Interviewer: A tyrosine sits among the helices of this binding site. The target is a bacterial HEAT repeat domain-containing protein, with the sequence MVFNLLKNESASQRIQAVNYSEELSSPDSEIIEALINTLNSDKSTNVRLAAVYSLARFKTNNKVKNAFIETLNKQDDPMIQIVIINILVEMEEVKAVDELQDLLRNKDLNEQVKKQAEMGVEVLS

The starting binder is a nanobody, numbered sequentially rather than by an antibody scheme: QVQLVESGGGLVQAGGSLRLSCAASGNISIINIVGWYRQTPGSQRELVATIYSYNGNYAGNTNYVDSVKGRFTISGDNAKNTVYLQMSSLKPEDTAVYYCNLTDYLMRTFTKKFYWGQGTQVTVSS

Structure prediction before any mutation:
């Protein structure tokens, strides 16, 4: 059921699917992988935000940590970028430093994202 | 804590229009999504429309269930902390109790909190 709803044409129903996946007592790798795919490819910022928060529950999962690092420069919404930076800092993920520095090379970067990324480099370095 | 106050429901003839309001008060985080749900007796609540808010501003990132696309519009008034659902071309199958939900995305804990309004009845007569 969750996998089918994550492919639904309606972003509203895809948000419900993300929220419903959080009620499962034991996250399996298929759910985590589906949420990562949603984070990377969903057209709706609201659906991607829901996926970020669902994935943030897996603070020590290396697949999730890597997914947050890899998606950072692919995201175009400043709020999603800021939340992911904050998650990577809380996870103490030093591997994120190179990706944060790449993000800072974007001359069109939102000012709040820039400040957050600079803080992230400083804290994680 | 957050409180939601809904208004604007009522009885309307098919083809008519209504505007629902959801006024939010209390300590709301920087990131939240306001959604309208509807429910008929014996059914689960259906998420109808959502609008995304950042730092008290409704940014126009909206989503709709297919059955209402082109007929319903969700919008926000930043100054009033109020979200609206403009309902046009109403059909008898739109009859339901409509609930406002605010999902508050807490950045400190990376968790979600859900707040619900009391519900407002919309009845569409043929």
């Amino acid at each position: 059921m969750v996998f089918n709803l994550l492919k639904n044409e309606s972003a509203s129903q895809r948000i419900q699917a993300v929220n419903y996946s959080e009620e499962l007592s034991s996250p399996d790798s298929e759910i985590i992988e589906a949420l990562i795919n949603t984070l990377n490819s969903d057209k709706s910022t609201n659906v991607r935000l829901a996926a970020v928060y669902s994935l943030a529950r897996f603070k020590t999962n290396n697949k999730v940590k890597n997914a947050f690092i890899e998606t950072l420069n692919k995201q175009d919404d400043p709020m999603i970028q800021i939340v992911i930076i904050n998650i990577l800092v809380e996870m103490e993920e030093v591997k994120a430093v190179d990706e944060l520095q790449d993000l800072l090379r974007n001359k069109d970067l939102n000012e709040q994202v820039k400040k957050q990324a600079e803080m992230g480099v400083e804290v994680l370095s | 804590q957050v409180q939601l106050v809904e208004s604007g429901g009522g009885l309307v003839q098919a083809g008519g229009s209504l505007r629902l309001s959801c006024a939010a008060s209390g300590n709301i985080s920087i990131i939240n999504i306001v959604g309208w749900y509807r429910q008929t007796p014996g059914s689960q609540r259906e998420l109808v429309a959502t609008i995304y808010s950042y730092n008290g501003n409704y940014a126009g990132n909206t989503n709709y269930v297919d059955s209402v696309k082109g007929r319903f519009t969700i919008s926000g008034d930043n100054a009033k902390n109020t979200v609206y659902l403009q309902m046009s071309s109403l059909k008898p199958e739109d009859t339901a109790v409509y609930y406002c939900n605010l999902t508050d995305y807490l950045m400190r804990t990376f968790t979600k909190k859900f707040y619900w309004g009391q519900g407002t009845q919309v009845t569409v007569s043929s």

What kind of evidence is there?

Designer: All structures and outcomes here are computed predictions, not measurements. Each variant is built on the best design so far and compared with it.

Interviewer: What does Y52V do in CDR2, where the binder's Tyr52 packs against the target's Asn46, Leu49 and Met79?

Designer: It is predicted to be neutral and is not kept. Valine loses Leu49 but retains the others, suggesting that a ring is not essential.

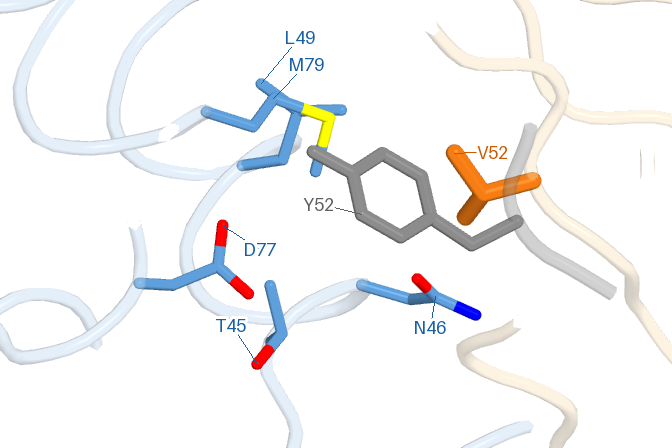
Y52V near target Asn46, Leu49 and Met79, with the old side chain gray, the new orange and the target blue. These views use one predicted model apiece and draw its polar contacts as dashes; some don't hold up in repeat predictions, and the text doesn't count them.

Interviewer: Take F110W, T111S and K112E in CDR3. Phe110 contacts target Val83, Asn86, Ile87 and Glu90, and Thr111 grazes target Tyr53. Lys112 rests on that tyrosine, hydrogen-bonds to target Asn19 and salt-bridges to Glu22.

Designer: Together they are predicted to weaken binding, and no reliable pose emerges. Charge reversal beside Glu22 is a plausible cause, though it isn't isolated.

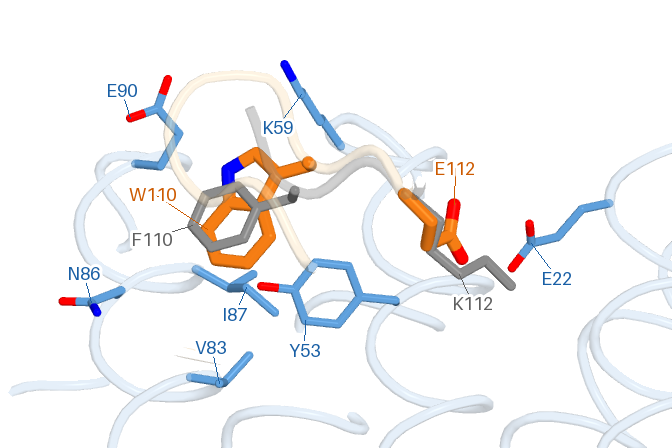
F110W and K112E with target Glu22, Tyr53 and Ile87.

Interviewer: And I33T in CDR1, where isoleucine lies against target Asn46?

Designer: That is expected to enhance affinity, and it carries forward. Threonine only brushes Asn46, while binder Tyr37 gains target Gln16 and Lys112 hydrogen-bonds to the backbone of target Ala50. A smaller side chain may let the surfaces settle together.

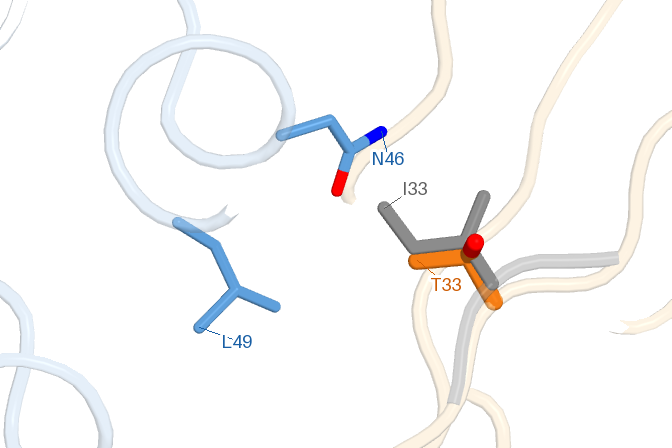
I33T beside target Asn46 and Leu49.

Interviewer: Tyr52 now rests on target Leu49 and Met79. What about Y52F?

Designer: Removing the hydroxyl is predicted to diminish binding. Phenylalanine keeps the same partners, so the contacts don't explain it.

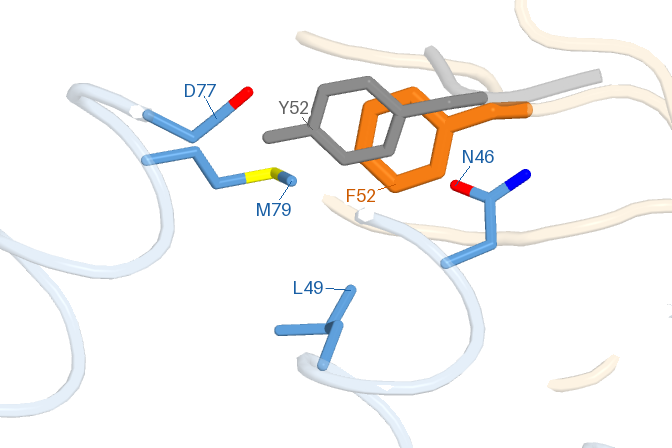
Y52F with target Leu49 and Met79.

Interviewer: Consider I31L, Y105F and T111Y. CDR1's Ile31 touches target Leu49 and Met79, CDR3's Tyr105 covers target Leu49, Ala50 and Tyr53, and Thr111 skims Tyr53.

Designer: The combination is predicted to be strongly deleterious. Leu31 trades Leu49 for Tyr53, Phe105 keeps only Tyr53, and Tyr111 finds no stable partner. Contacts appear elsewhere, but the framework releases target Gln16, suggesting a disturbed fit.

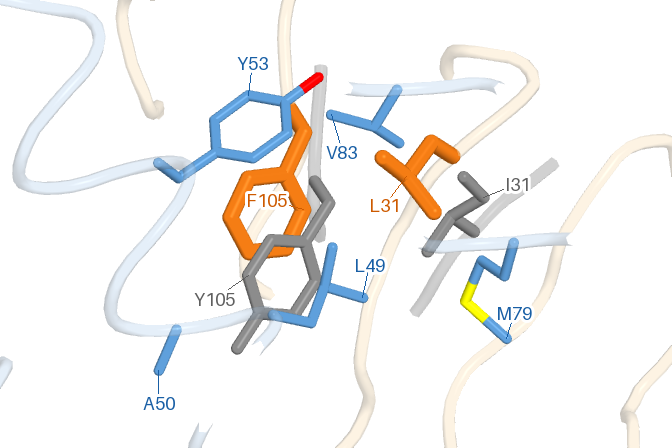
I31L and Y105F near target Leu49, Tyr53 and Met79.

Interviewer: What if Y105F comes with T50F and Y54I? In CDR2, Thr50 hydrogen-bonds to target Asn46 and Tyr54 leans on target Met79.

Designer: Affinity is expected to fall sharply. Phe50 touches Asn46 but cannot form that bond, and Ile54 adds target Pro78 and Gln112. Phe105 bonds to Tyr53 through its backbone but loses Ala50. Framework contacts loosen too, and no single edit can be blamed.

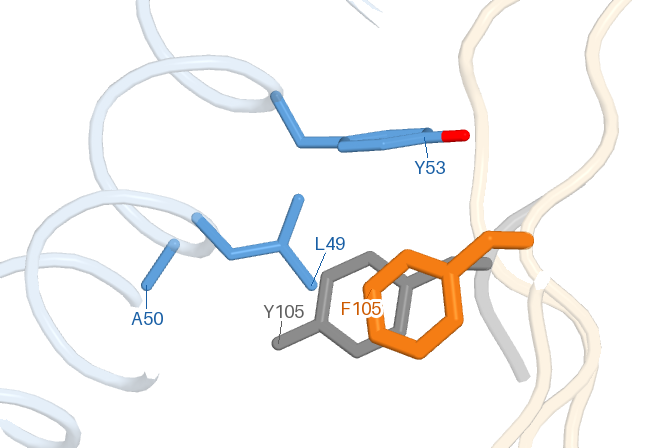
Y105F with target Leu49, Ala50 and Tyr53.

Interviewer: How about Y52K, Y105S and F110M? Both tyrosines touch target Leu49, and Phe110 lies on target Asn86, Ile87 and Glu90.

Designer: These are predicted to weaken binding greatly. The binder has no dependable placement, perhaps because so much aromatic packing disappears at once.

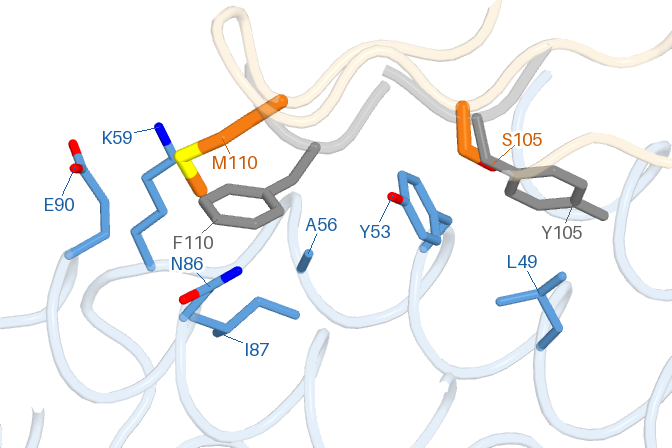
F110M and Y105S, overlaid on the earlier pose, near target Leu49, Tyr53 and Ile87.

Interviewer: What does Y52W do to the tyrosine's spot on target Leu49 and Met79?

Designer: It is expected to reduce affinity substantially. Tryptophan keeps only Met79, the pose shifts, and framework contacts with target Ser12 and Gln16 go. The larger ring probably doesn't fit the original arrangement.

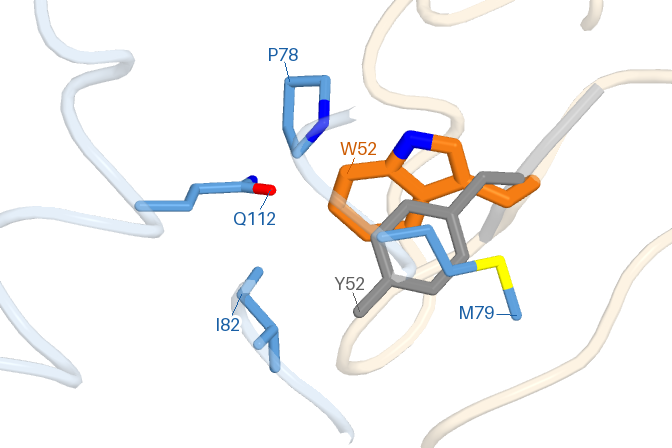
Y52W near target Met79 and Ile82, with the old binder overlaid on the new pose.

Interviewer: And Y105G, F110H and T111R, replacing the residues on target Tyr53 and Ile87?

Designer: The set is predicted to be highly deleterious, and the pose becomes uncertain. Glycine offers no side chain and histidine is more polar than phenylalanine, so lost hydrophobic packing may contribute.

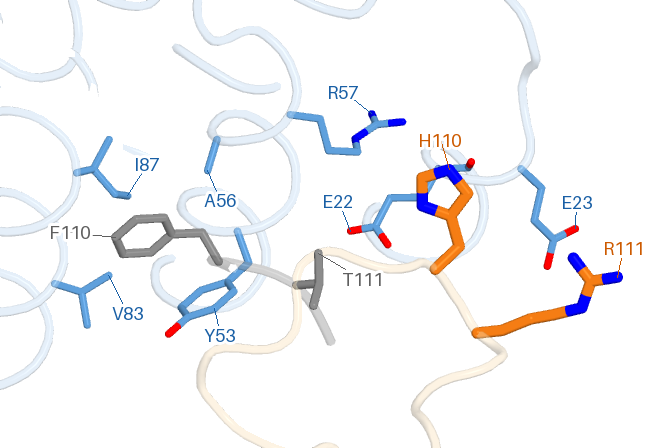
F110H and T111R, overlaid on the earlier pose, near target Glu22, Tyr53 and Ile87.

Interviewer: Does Y52H suit the position over target Leu49 and Met79?

Designer: It is predicted to diminish binding. Histidine leaves both to hydrogen-bond with target Asn46, and framework contacts slip. That bond apparently doesn't repay the lost packing.

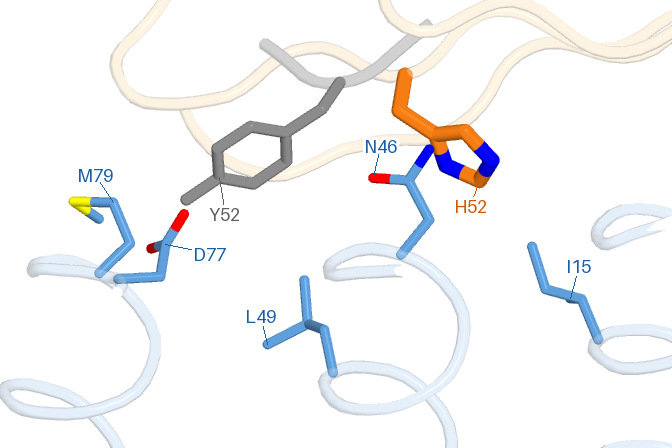
Y52H among target Asn46, Leu49 and Met79.

Interviewer: Take Y54R, Y105F and F114Y. Tyr54 touches target Met79, Tyr105 spans target Leu49, Ala50 and Tyr53, and CDR3's Phe114 meets target Asn19.

Designer: This variant is expected to reduce affinity markedly. Arg54 keeps Met79, but Tyr114 merely grazes Asn19 and Glu22. Both Phe105 and Lys112 lose Ala50, so CDR3 may sit less snugly.

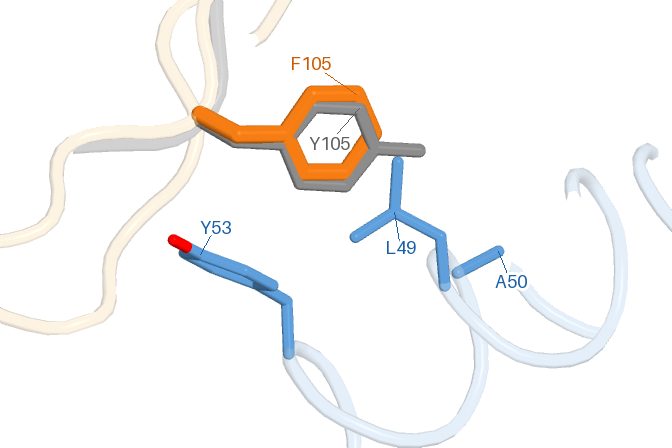
Y105F beside target Leu49, Ala50 and Tyr53.

Interviewer: What about Y105H alone, on those same target residues?

Designer: Binding is predicted to weaken severely. Histidine keeps Leu49 and Tyr53 but not Ala50, and the framework leaves target Gln16. The smaller ring may not reach far enough.

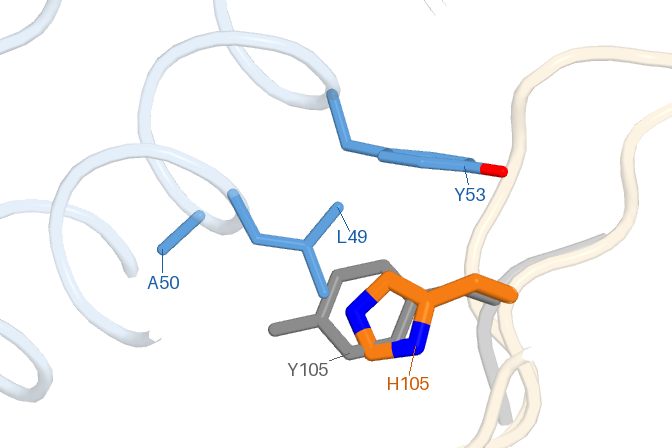
Y105H with target Leu49, Ala50 and Tyr53.

Interviewer: And Y105F by itself, removing just that tyrosine's hydroxyl?

Designer: Even that is predicted to be strongly deleterious. Target Ala50 is lost again, along with framework contacts to Ile15 and Gln16. The hydroxyl seems to help seat the binder, and its removal could account for much of the decline in the combinations containing Y105F.

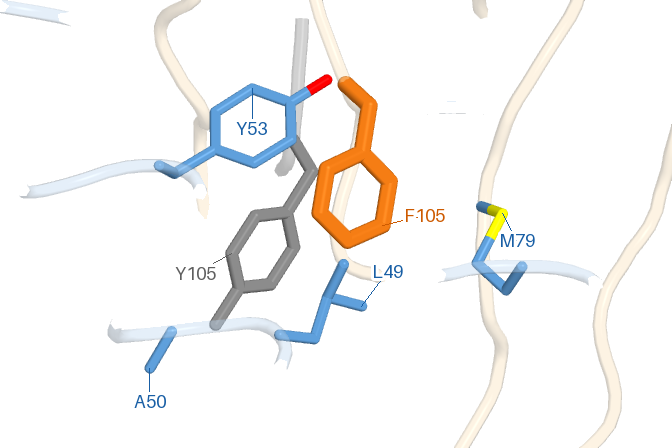
Y105F near target Leu49, Ala50, Tyr53 and Met79.

Interviewer: What does K112S do? The lysine engages target Asn19, Glu22, Tyr53 and the Ala50 backbone.

Designer: It is predicted to diminish binding greatly. Serine only skims Glu22 and Tyr53, without the salt bridge or hydrogen bonds. Length and positive charge probably both matter.

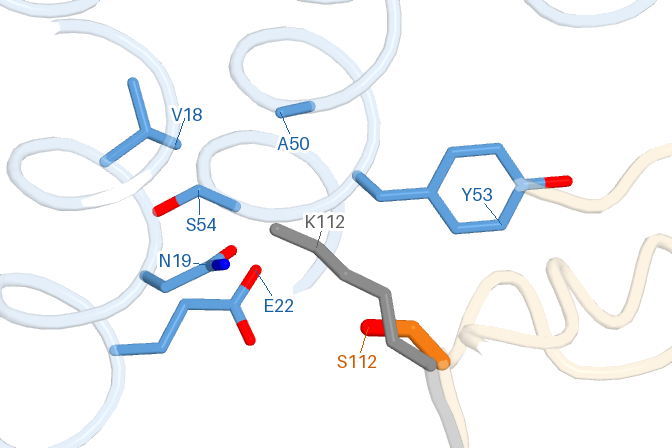
K112S with target Asn19, Glu22, Ala50 and Tyr53.

Interviewer: And T50R, at the threonine bonded to target Asn46?

Designer: A large drop in affinity is expected. No credible pose results, possibly because arginine is too long for this space.

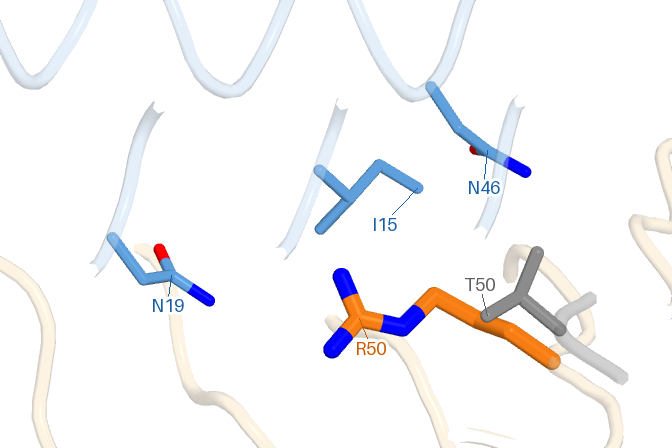
T50R near target Ile15, Asn19 and Asn46.

Interviewer: How does Y54E fare, replacing the tyrosine on target Met79?

Designer: It is predicted to boost binding and joins I33T in the best design so far. Glutamate keeps Met79, and binder Phe110 regains target Val83. Yet the new charge lies near target Asp77, which should repel it, so the local contacts leave the gain unexplained.

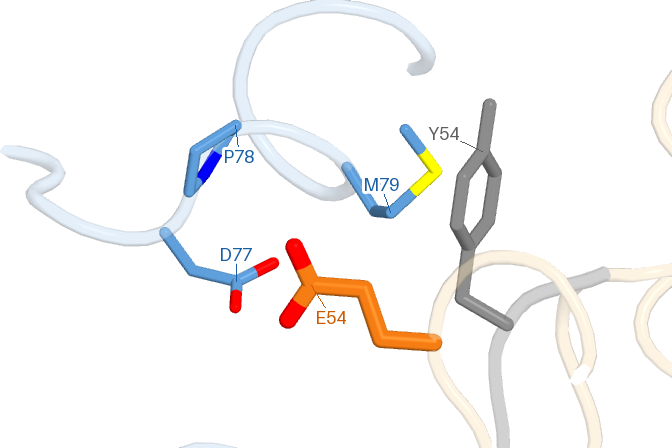
Y54E beside target Asp77, Pro78 and Met79.

Interviewer: What about T109Q in CDR3, where threonine has no lasting target contact?

Designer: It is predicted to be very deleterious, leaving no trustworthy pose. Contacts offer no explanation, though threonine might support the loop's shape.

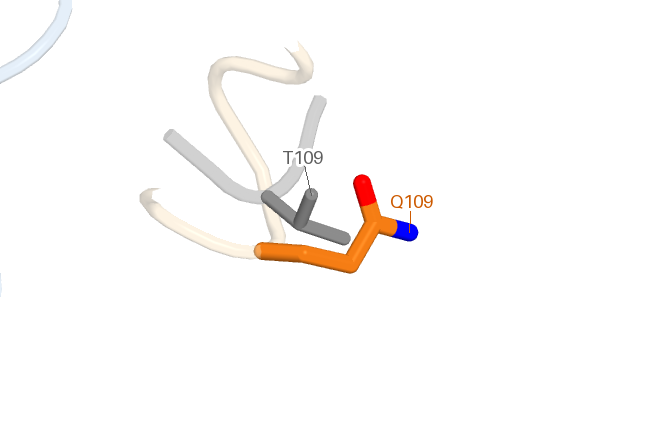
T109Q, with no target residue close enough to draw.

Interviewer: Consider T33V, Y52L and E54Y. Thr33 brushes target Asn46 and Leu49, Tyr52 now packs only on Leu49, and Glu54 touches target Met79 near Asp77.

Designer: Together they are predicted to strengthen binding, and they are kept. Val33 stays in light contact, Leu52 and Tyr54 pack on Met79, and Phe110 releases target Val83. Hydrophobic packing and relief of charge repulsion may help, but no edit is isolated, and Glu54 was favored in the earlier setting.

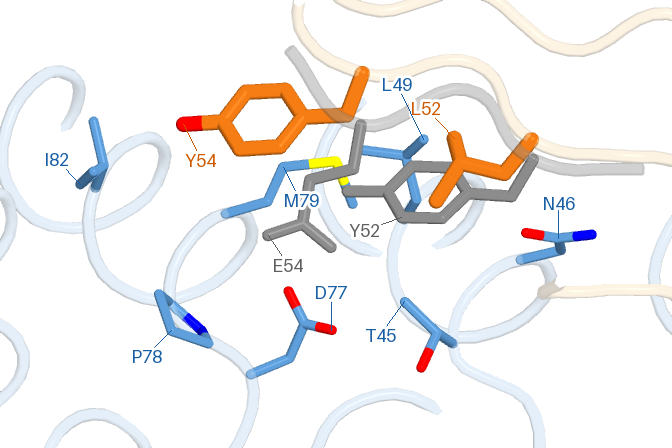
Y52L and E54Y near target Leu49, Asp77 and Met79.

Interviewer: Which design is best overall?

Designer: That last variant, whose net edits are I33V and Y52L. It is predicted to bind far better than the starting design, with a confidently modelled interface: QVQLVESGGGLVQAGGSLRLSCAASGNISIINVVGWYRQTPGSQRELVATILSYNGNYAGNTNYVDSVKGRFTISGDNAKNTVYLQMSSLKPEDTAVYYCNLTDYLMRTFTKKFYWGQGTQVTVSS

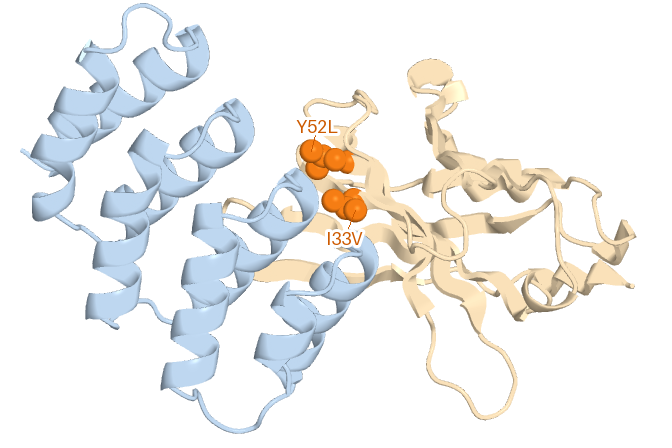
The final complex, target pale blue and binder pale orange, with side chains that differ from the start as orange spheres.

Interviewer: So what does this target want?

Designer: The predictions favor tyrosine at binder position 105, covering target Leu49, Ala50 and Tyr53, and lysine at 112, meeting target Asn19 and Glu22. They favor small, polar Thr50 at target Asn46 and a side chain smaller than isoleucine at 33.

Around target Met79, the favored design uses Ile31, Leu52 and Tyr54, although glutamate also serves at 54. Its Met107 and Phe110 cover the target helix running from Val83 to Glu90, while framework Tyr37, Arg45 and Leu47 hold target Gln16.

The predictions argue against replacing Tyr105, even with phenylalanine, shortening Lys112, or putting arginine at 50. They also disfavor phenylalanine, histidine or tryptophan at 52, and glutamine at 109 despite that position's lack of steady contact.